The target is the M15 protease domain of Lysin A. Its binding site is built around an exposed β-strand, with a largely nonpolar helical face alongside and several surrounding loops. The binder is a 65-residue miniprotein.

Target sequence: MSLGTPFGKYRGWRGDPTWMAEVIRAAGLPVVEHAGWRERGHGDFLDIRGVLCHHTAGGGANDWRIVQNGRPDLPGPLAQLVLEKDGTVRIIAVGVCWHAGRGAWPGWPTNNANYHTIGIEAVSRGDGKDWTAVQLRNYRILCAALLNALGLEGV

Starting binder sequence: MNEIVFKSKLPDKDGRPHLMFVSKDEDISNKGVKRSEKDLNILRKLFKDGGLKEVSEEEAKELLR

Backbone model:
Amino acid sequence: MSLGTPFGKYRGWRGDPTWMAEVIRAAGLPVVEHAGWRERGHGDFLDIRGVLCHHTAGGGANDWRIVQNGRPDLPGPLAQLVLEKDGTVRIIAVGVCWHAGRGAWPGWPTNNANYHTIGIEAVSRGDGKDWTAVQLRNYRILCAALLNALGLEGV
Amino acid sequence: MNEIVFKSKLPDKDGRPHLMFVSKDEDISNKGVKRSEKDLNILRKLFKDGGLKEVSEEEAKELLR
Repeated sequence: MSLGTPFGKYRGWRGDPTWMAEVIRAAGLPVVEHAGWRERGHGDFLDIRGVLCHHTAGGGANDWRIVQNGRPDLPGPLAQLVLEKDGTVRIIAVGVCWHAGRGAWPGWPTNNANYHTIGIEAVSRGDGKDWTAVQLRNYRILCAALLNALGLEGV
Repeated sequence: MNEIVFKSKLPDKDGRPHLMFVSKDEDISNKGVKRSEKDLNILRKLFKDGGLKEVSEEEAKELLR
């Protein structure tokens, strides 16, 4: 199986992952580029250390709107990518998004993970009962394609 | 930790492994809902079948230092 992008094409990349649409389409995934995504973000990435996978908890058709526009207590964009139940990948934002929350991880400053990780919000209730087969297949391919582009062996 | 952590086989240019994370909680829609163990195990299998290696919480904390 080919992920389409040569392994490590963006290894060592610093700054916003402007290449996401290219890489995701090259992996054969359906992409919706949201208007203005190339200018959306709370600032610029530093080095990209990985991918952080979340679920939206709602599981409904409007969840991408929360990811793009935020909520009263947390301004959008909230993650770079939304994975829909039909397997479509929405690209919401190129820049920093508030997907990693307010907490610090051991060894990382508060909110620093947001500057180092591409956040994926999969549309799902979180109970293990509403995943679609195409959604799970595309989730694996999406993560593999991003890691492959960054030069991270996981496949 | 609040995340399941997987590591890559190769380190970055500075000798640190790149990490992939699965959050155990929902956060973005402000509900704070925990994922069920059934859901987490589906994702563990998904990413293990994709070739990633899950690390223990102890190892993850060391890798993040």

In the starting complex, binder L19, F21 and S23 in the second strand pair through their backbones with target R49, V51 and C53. The following binder loop runs past target H55 to A57, and the binder's first helix rests on target W131, L136 and Y139. All structures here are computed rather than measured, so every effect on binding is a prediction. Each design makes one change to the parent sequence, meaning the best sequence up to that point.

When K9D is applied, the binder's association with the target should persist unchanged. Neither lysine nor aspartate holds a steady target contact from this loop position, which may explain why the charge reversal is tolerated in this background. The starting sequence remains the parent.

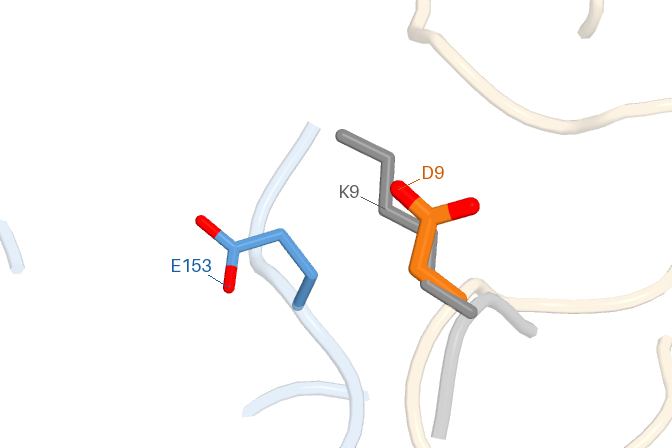
Binder change K9D near target E153, with the old side chain in gray, the new one in orange and the target in blue. Here and below, any dashes link polar atoms that lie close in one sampled model; a bond that most other predictions lack is treated as absent in the text.

K61I leaves the predicted hold on the target as it is in the parent sequence. In the binder's second helix, both lysine and isoleucine lie against target P106. A proline ring can be met by either side chain's hydrocarbon portion, so the charge appears dispensable. The change is not kept.

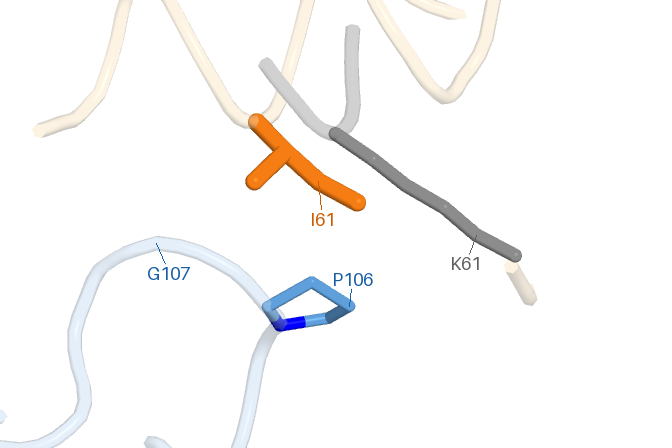
Binder change K61I with target P106 and G107.

In a word, the prediction for G50Y is neutral. Glycine in the binder's first helix only grazes target R140, whereas tyrosine reaches target A144 and G154. Elsewhere, binder I28 gains contact with target I66, and binder R35 loses its hydrogen bond to target H55. These effects may offset one another, and the parent sequence stands.

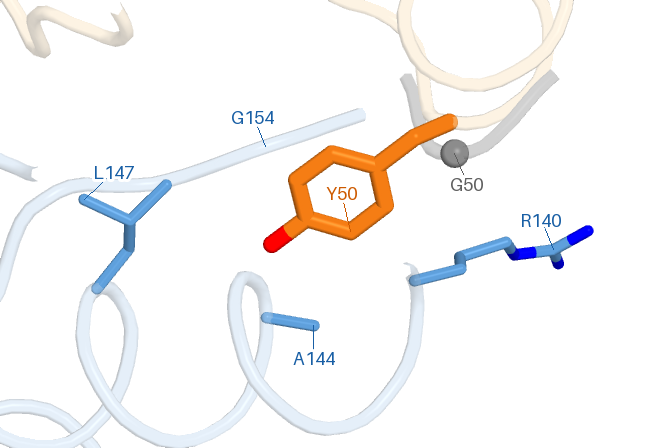
Binder change G50Y with target R140, A144, L147 and G154.

The D25V change is predicted to help binding. Aspartate in this binder loop makes marginal contact with target H55, valine has no steady partner, and binder K61 loses contact with target P106. The contacts therefore do not explain the gain, although removing a charge or restricting the loop's shape could contribute. D25V is carried forward.

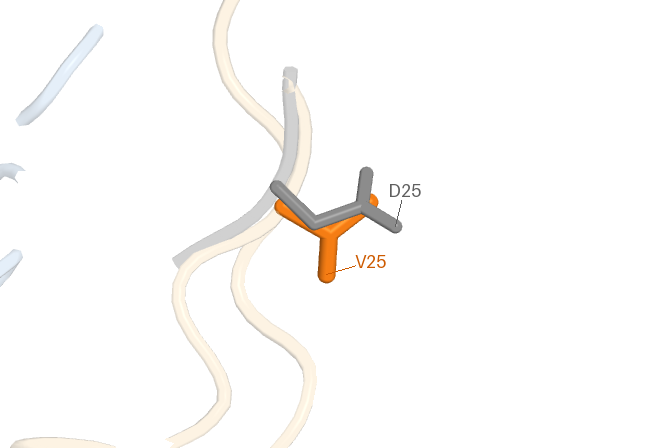
Binder change D25V, with no target residue close enough to be drawn.

Relative to the parent sequence, F21I gives a better predicted binder. Both residues maintain the strand's backbone hydrogen bonds to target V51 and C53 and touch target L52. Isoleucine also meets target W105, as phenylalanine does in the starting complex but not in this parent. In the following loop, binder I28 gains target T56 and I66, binder N30 meets target R71, and two like-charge approaches disappear (binder E26 with target E121, and binder K31 with target R71). A β-branched side chain suits a strand and may help position that loop. F21I joins the parent sequence.

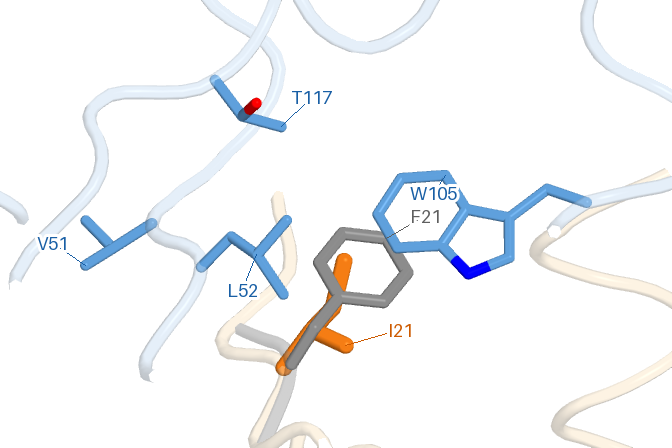
Binder change F21I with target V51, L52, W105 and T117.

When E26N is applied, binding is expected to weaken. Glutamate in the binder loop lies against target H55 and A57. Asparagine keeps the A57 contact but gives up H55, forming a hydrogen bond to the backbone of target T56 instead. Binder I28 also leaves target T56 and I66, and binder N30 leaves target R71. The new bond apparently does not compensate for the lost charge or the rearranged loop, and E26 is retained.

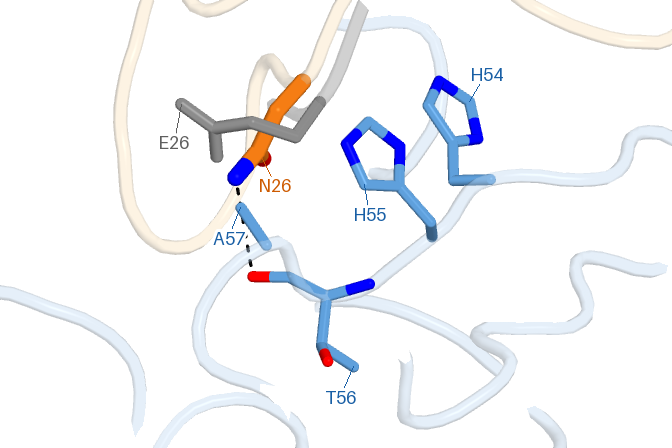
Binder change E26N with target H54, H55, T56 and A57.

E3L leaves the modelled hold on the target looser than that of the parent sequence. Either residue touches target W105 from the binder's first strand, so the contacts offer no explanation. Glutamate may simply be better suited to a partly exposed position. The change is dropped.

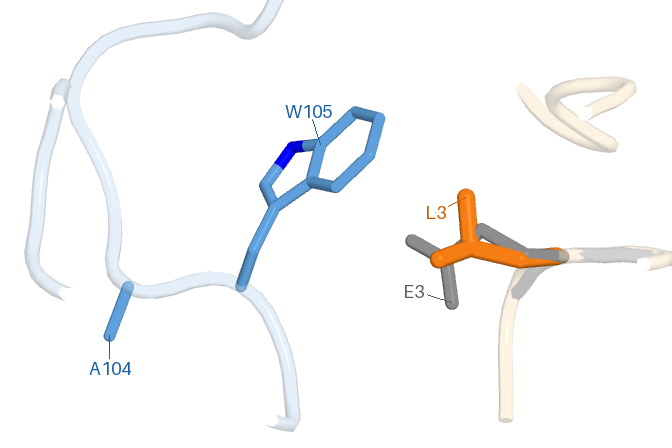
Binder change E3L with target A104 and W105.

Summed up in a word, the computed outcome of V22L is worse. Valine and leucine both merely brush target C53 from the binder's second strand. With leucine, however, binder I28 and N30 lose the same contacts as in E26N, and binder E26 approaches the similarly charged target E121. Losing β-branching may disturb the strand and the loop beyond it. V22 stays.

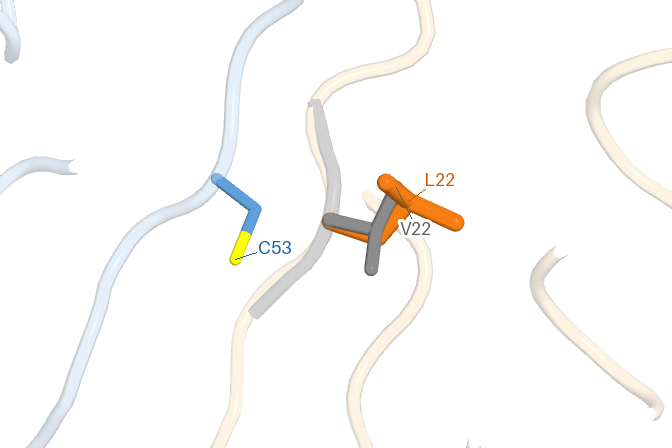
Binder change V22L with target C53.

The K9D change, now made in a parent carrying D25V and F21I, is predicted to hurt binding. Both loop residues only skim target E153, though aspartate shares its charge. Binder I28 again loses target T56 and I66, binder N30 loses target R71, and binder E26 nears target E121. Since the same change is neutral in the starting sequence, the cost seems to depend on the background and may be indirect. K9 is retained.

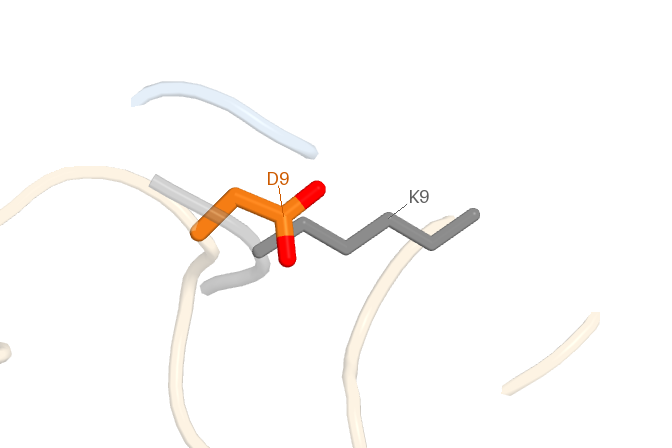
Binder change K9D, with no target residue within drawing distance.

Compared with the parent sequence, H18D makes a poorer predicted binder. Histidine, in the loop just before the binder's second strand, rests against target R49 and L152. Aspartate keeps only L152 and forms no salt bridge with the arginine. A short, charged side chain is probably a poor match for a leucine neighbour, and the change is discarded.

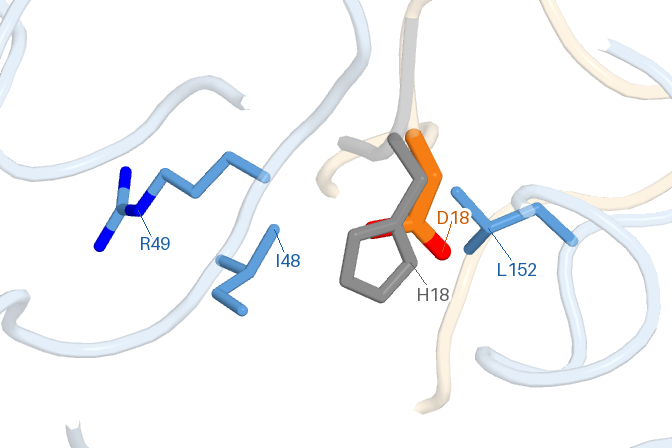
Binder change H18D with target I48, R49 and L152.

With L64M applied, the modelled interaction should weaken. Both residues lie against target W105 and W108 from the binder's second helix, and both hydrogen-bond to W108 through their backbone. Binder K9 even gains a backbone bond with target E153, so the contacts do not account for the decline. The more flexible methionine may cost more to fix against the tryptophans. L64 remains.

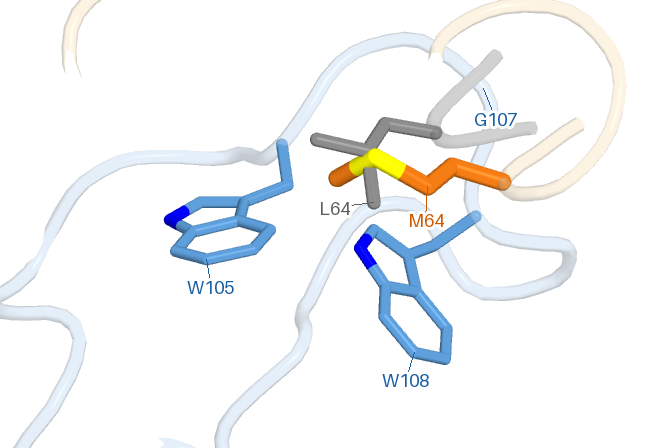
Binder change L64M with target W105, G107 and W108.

H18L leaves the predicted hold tighter than that of the parent sequence. Leucine preserves histidine's contact with target R49 and exchanges target L152 for L147 and L150 on the target helix, while binder L52 loses its own contact with L147. Together with H18D, this suggests that the loop position favors a nonpolar side chain that can settle among the target's leucines. H18L is carried forward.

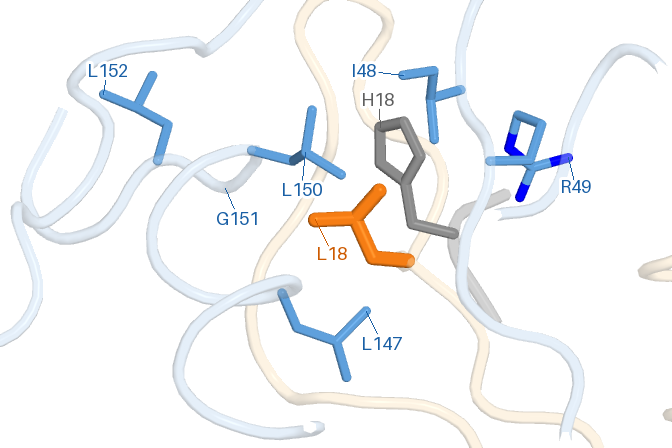
Binder change H18L with target R49, L147, L150 and L152.

The one-word prediction for E26D is neutral. Aspartate touches target H55 and A57 just as glutamate does. Given the decline with the similarly sized asparagine, charge seems to matter more than length at this loop position, although no salt bridge is evident. The parent sequence keeps E26.

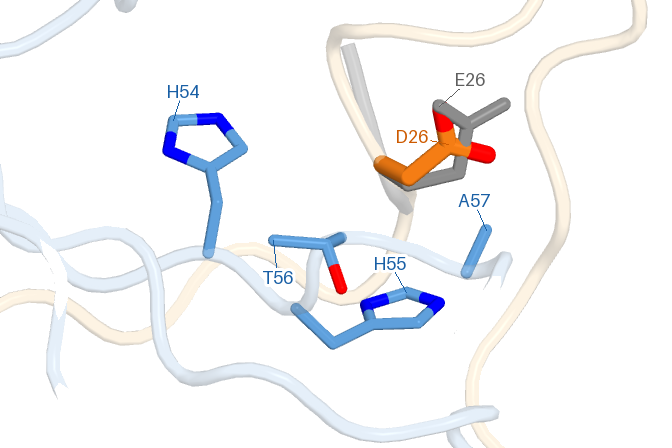
Binder change E26D with target H54, H55, T56 and A57.

The R35N change is predicted to hurt binding severely. Arginine, in the loop leading into the binder's first helix, lies against target H55, whereas asparagine hydrogen-bonds to it. Binder V33 loses its backbone hydrogen bond to the same histidine, and binder D27 loses contact with target H99. The long arginine probably braces this loop against the target in a way that a short amide cannot. R35 is retained.

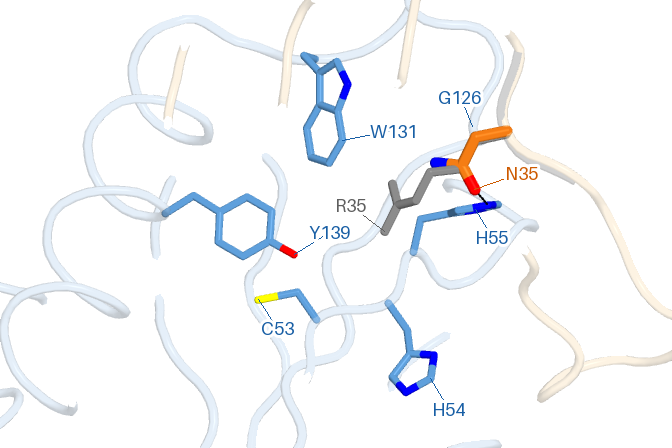
Binder change R35N with target C53, H54, H55, G126, W131 and Y139.

Relative to the parent sequence, I42T yields an equivalent predicted binder. Isoleucine in the binder's first helix touches target G128, W131 and L136, while the smaller, more polar threonine reaches only L136. The lost contacts appear to contribute little, perhaps because binder D39 and L43 also cover target W131. The change is not adopted.

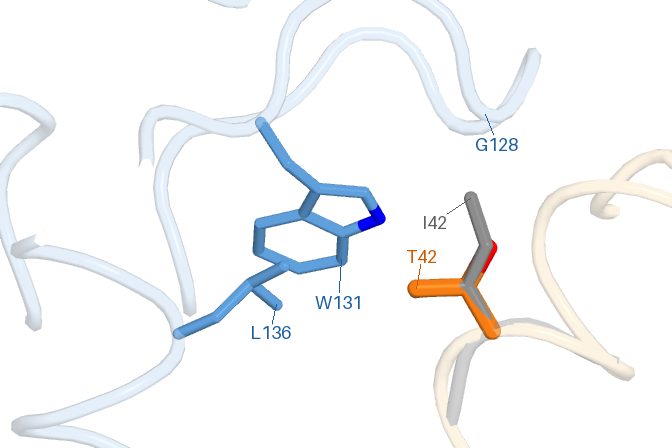
Binder change I42T with target G128, W131 and L136.

When M20V is applied, binding is expected to strengthen. Methionine in the binder's second strand touches target V51, C53 and C143; valine keeps V51 and trades the cysteines for target L147. Binder R35 gains a hydrogen bond to the backbone of target C53, and the backbone of binder L63 gains one to target R49, although binder F47 leaves target Y139. As at position 21, a β-branched residue may stabilize the paired strand. M20V enters the parent sequence.

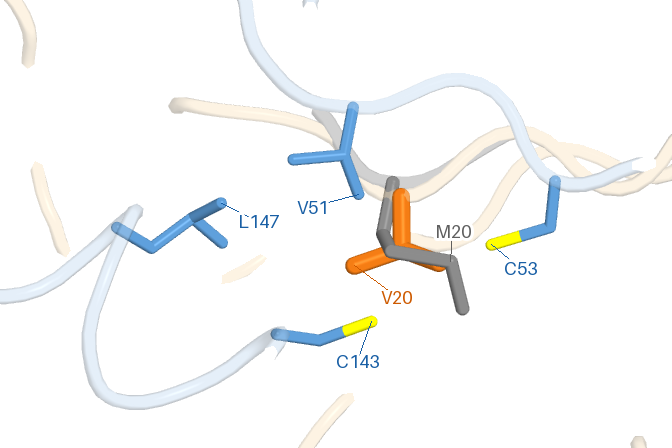
Binder change M20V with target V51, C53, C143 and L147.

E26D, made in this new parent, leaves the computed hold on the target as it was. Both acids again touch target H55 and A57. Binder E3 gains contact with target W105, while binder N30 loses target R71 and D73, suggesting that those N30 contacts are not essential. The change is not kept.

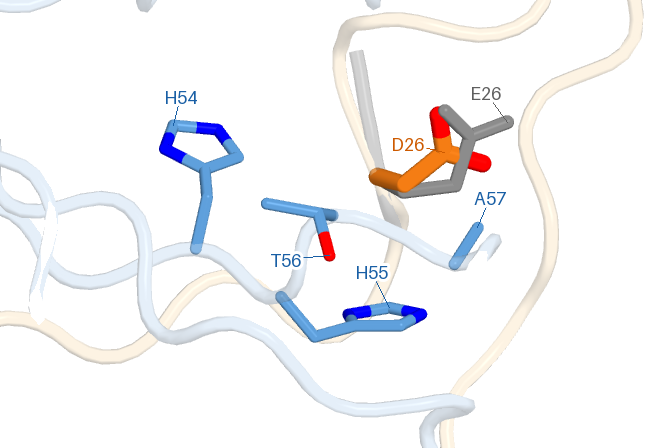
Binder change E26D alongside target H54, H55, T56 and A57.

The best design overall carries H18L, M20V, F21I and D25V. It is predicted to bind far better than the starting sequence, and its interface is modelled with confidence.

Final binder sequence: MNEIVFKSKLPDKDGRPLLVIVSKVEDISNKGVKRSEKDLNILRKLFKDGGLKEVSEEEAKELLR

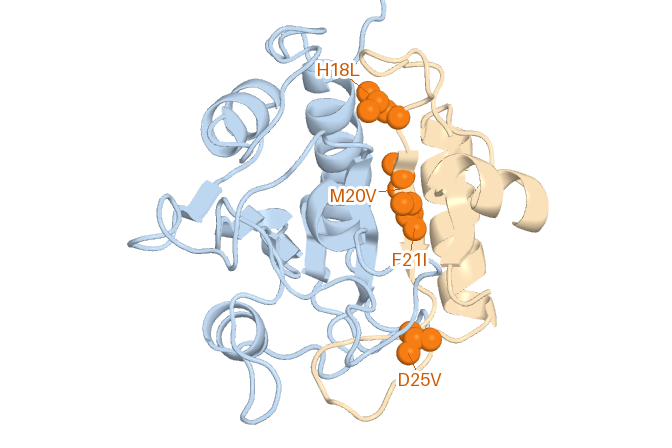
The whole final complex, with the target in pale blue, the binder in pale orange and the side chains that differ from the start as orange spheres.

The predictions favor a binder whose residues 19, 21 and 23 pair through the backbone with target R49, V51 and C53. Along this strand, valine or isoleucine is preferred at binder positions 20 to 22 over the larger residues compared there. Just before it, position 18 does best with leucine against target L147 and L150. The binder's first helix supplies another part of the modelled interface, with D39 hydrogen-bonded to target W131 and the nonpolar L43, L46 and F47 covering target W131, L136, Y139 and C143, although these four binder positions are not varied here.

In the connecting binder loop, the predictions favor valine over aspartate at 25, an acid of either length at 26, I28 seated against target T56 and I66, and especially arginine at 35 beside target H55. Elsewhere on the binder, they favor keeping E3 and L64 by the target's tryptophans and lysine at 9, while positions 42, 50 and 61 tolerate the replacements tried. The changes to avoid are an acid at 18, loss of β-branching in the paired strand, and asparagine at 26 or 35, where a new hydrogen bond comes with weaker predicted binding.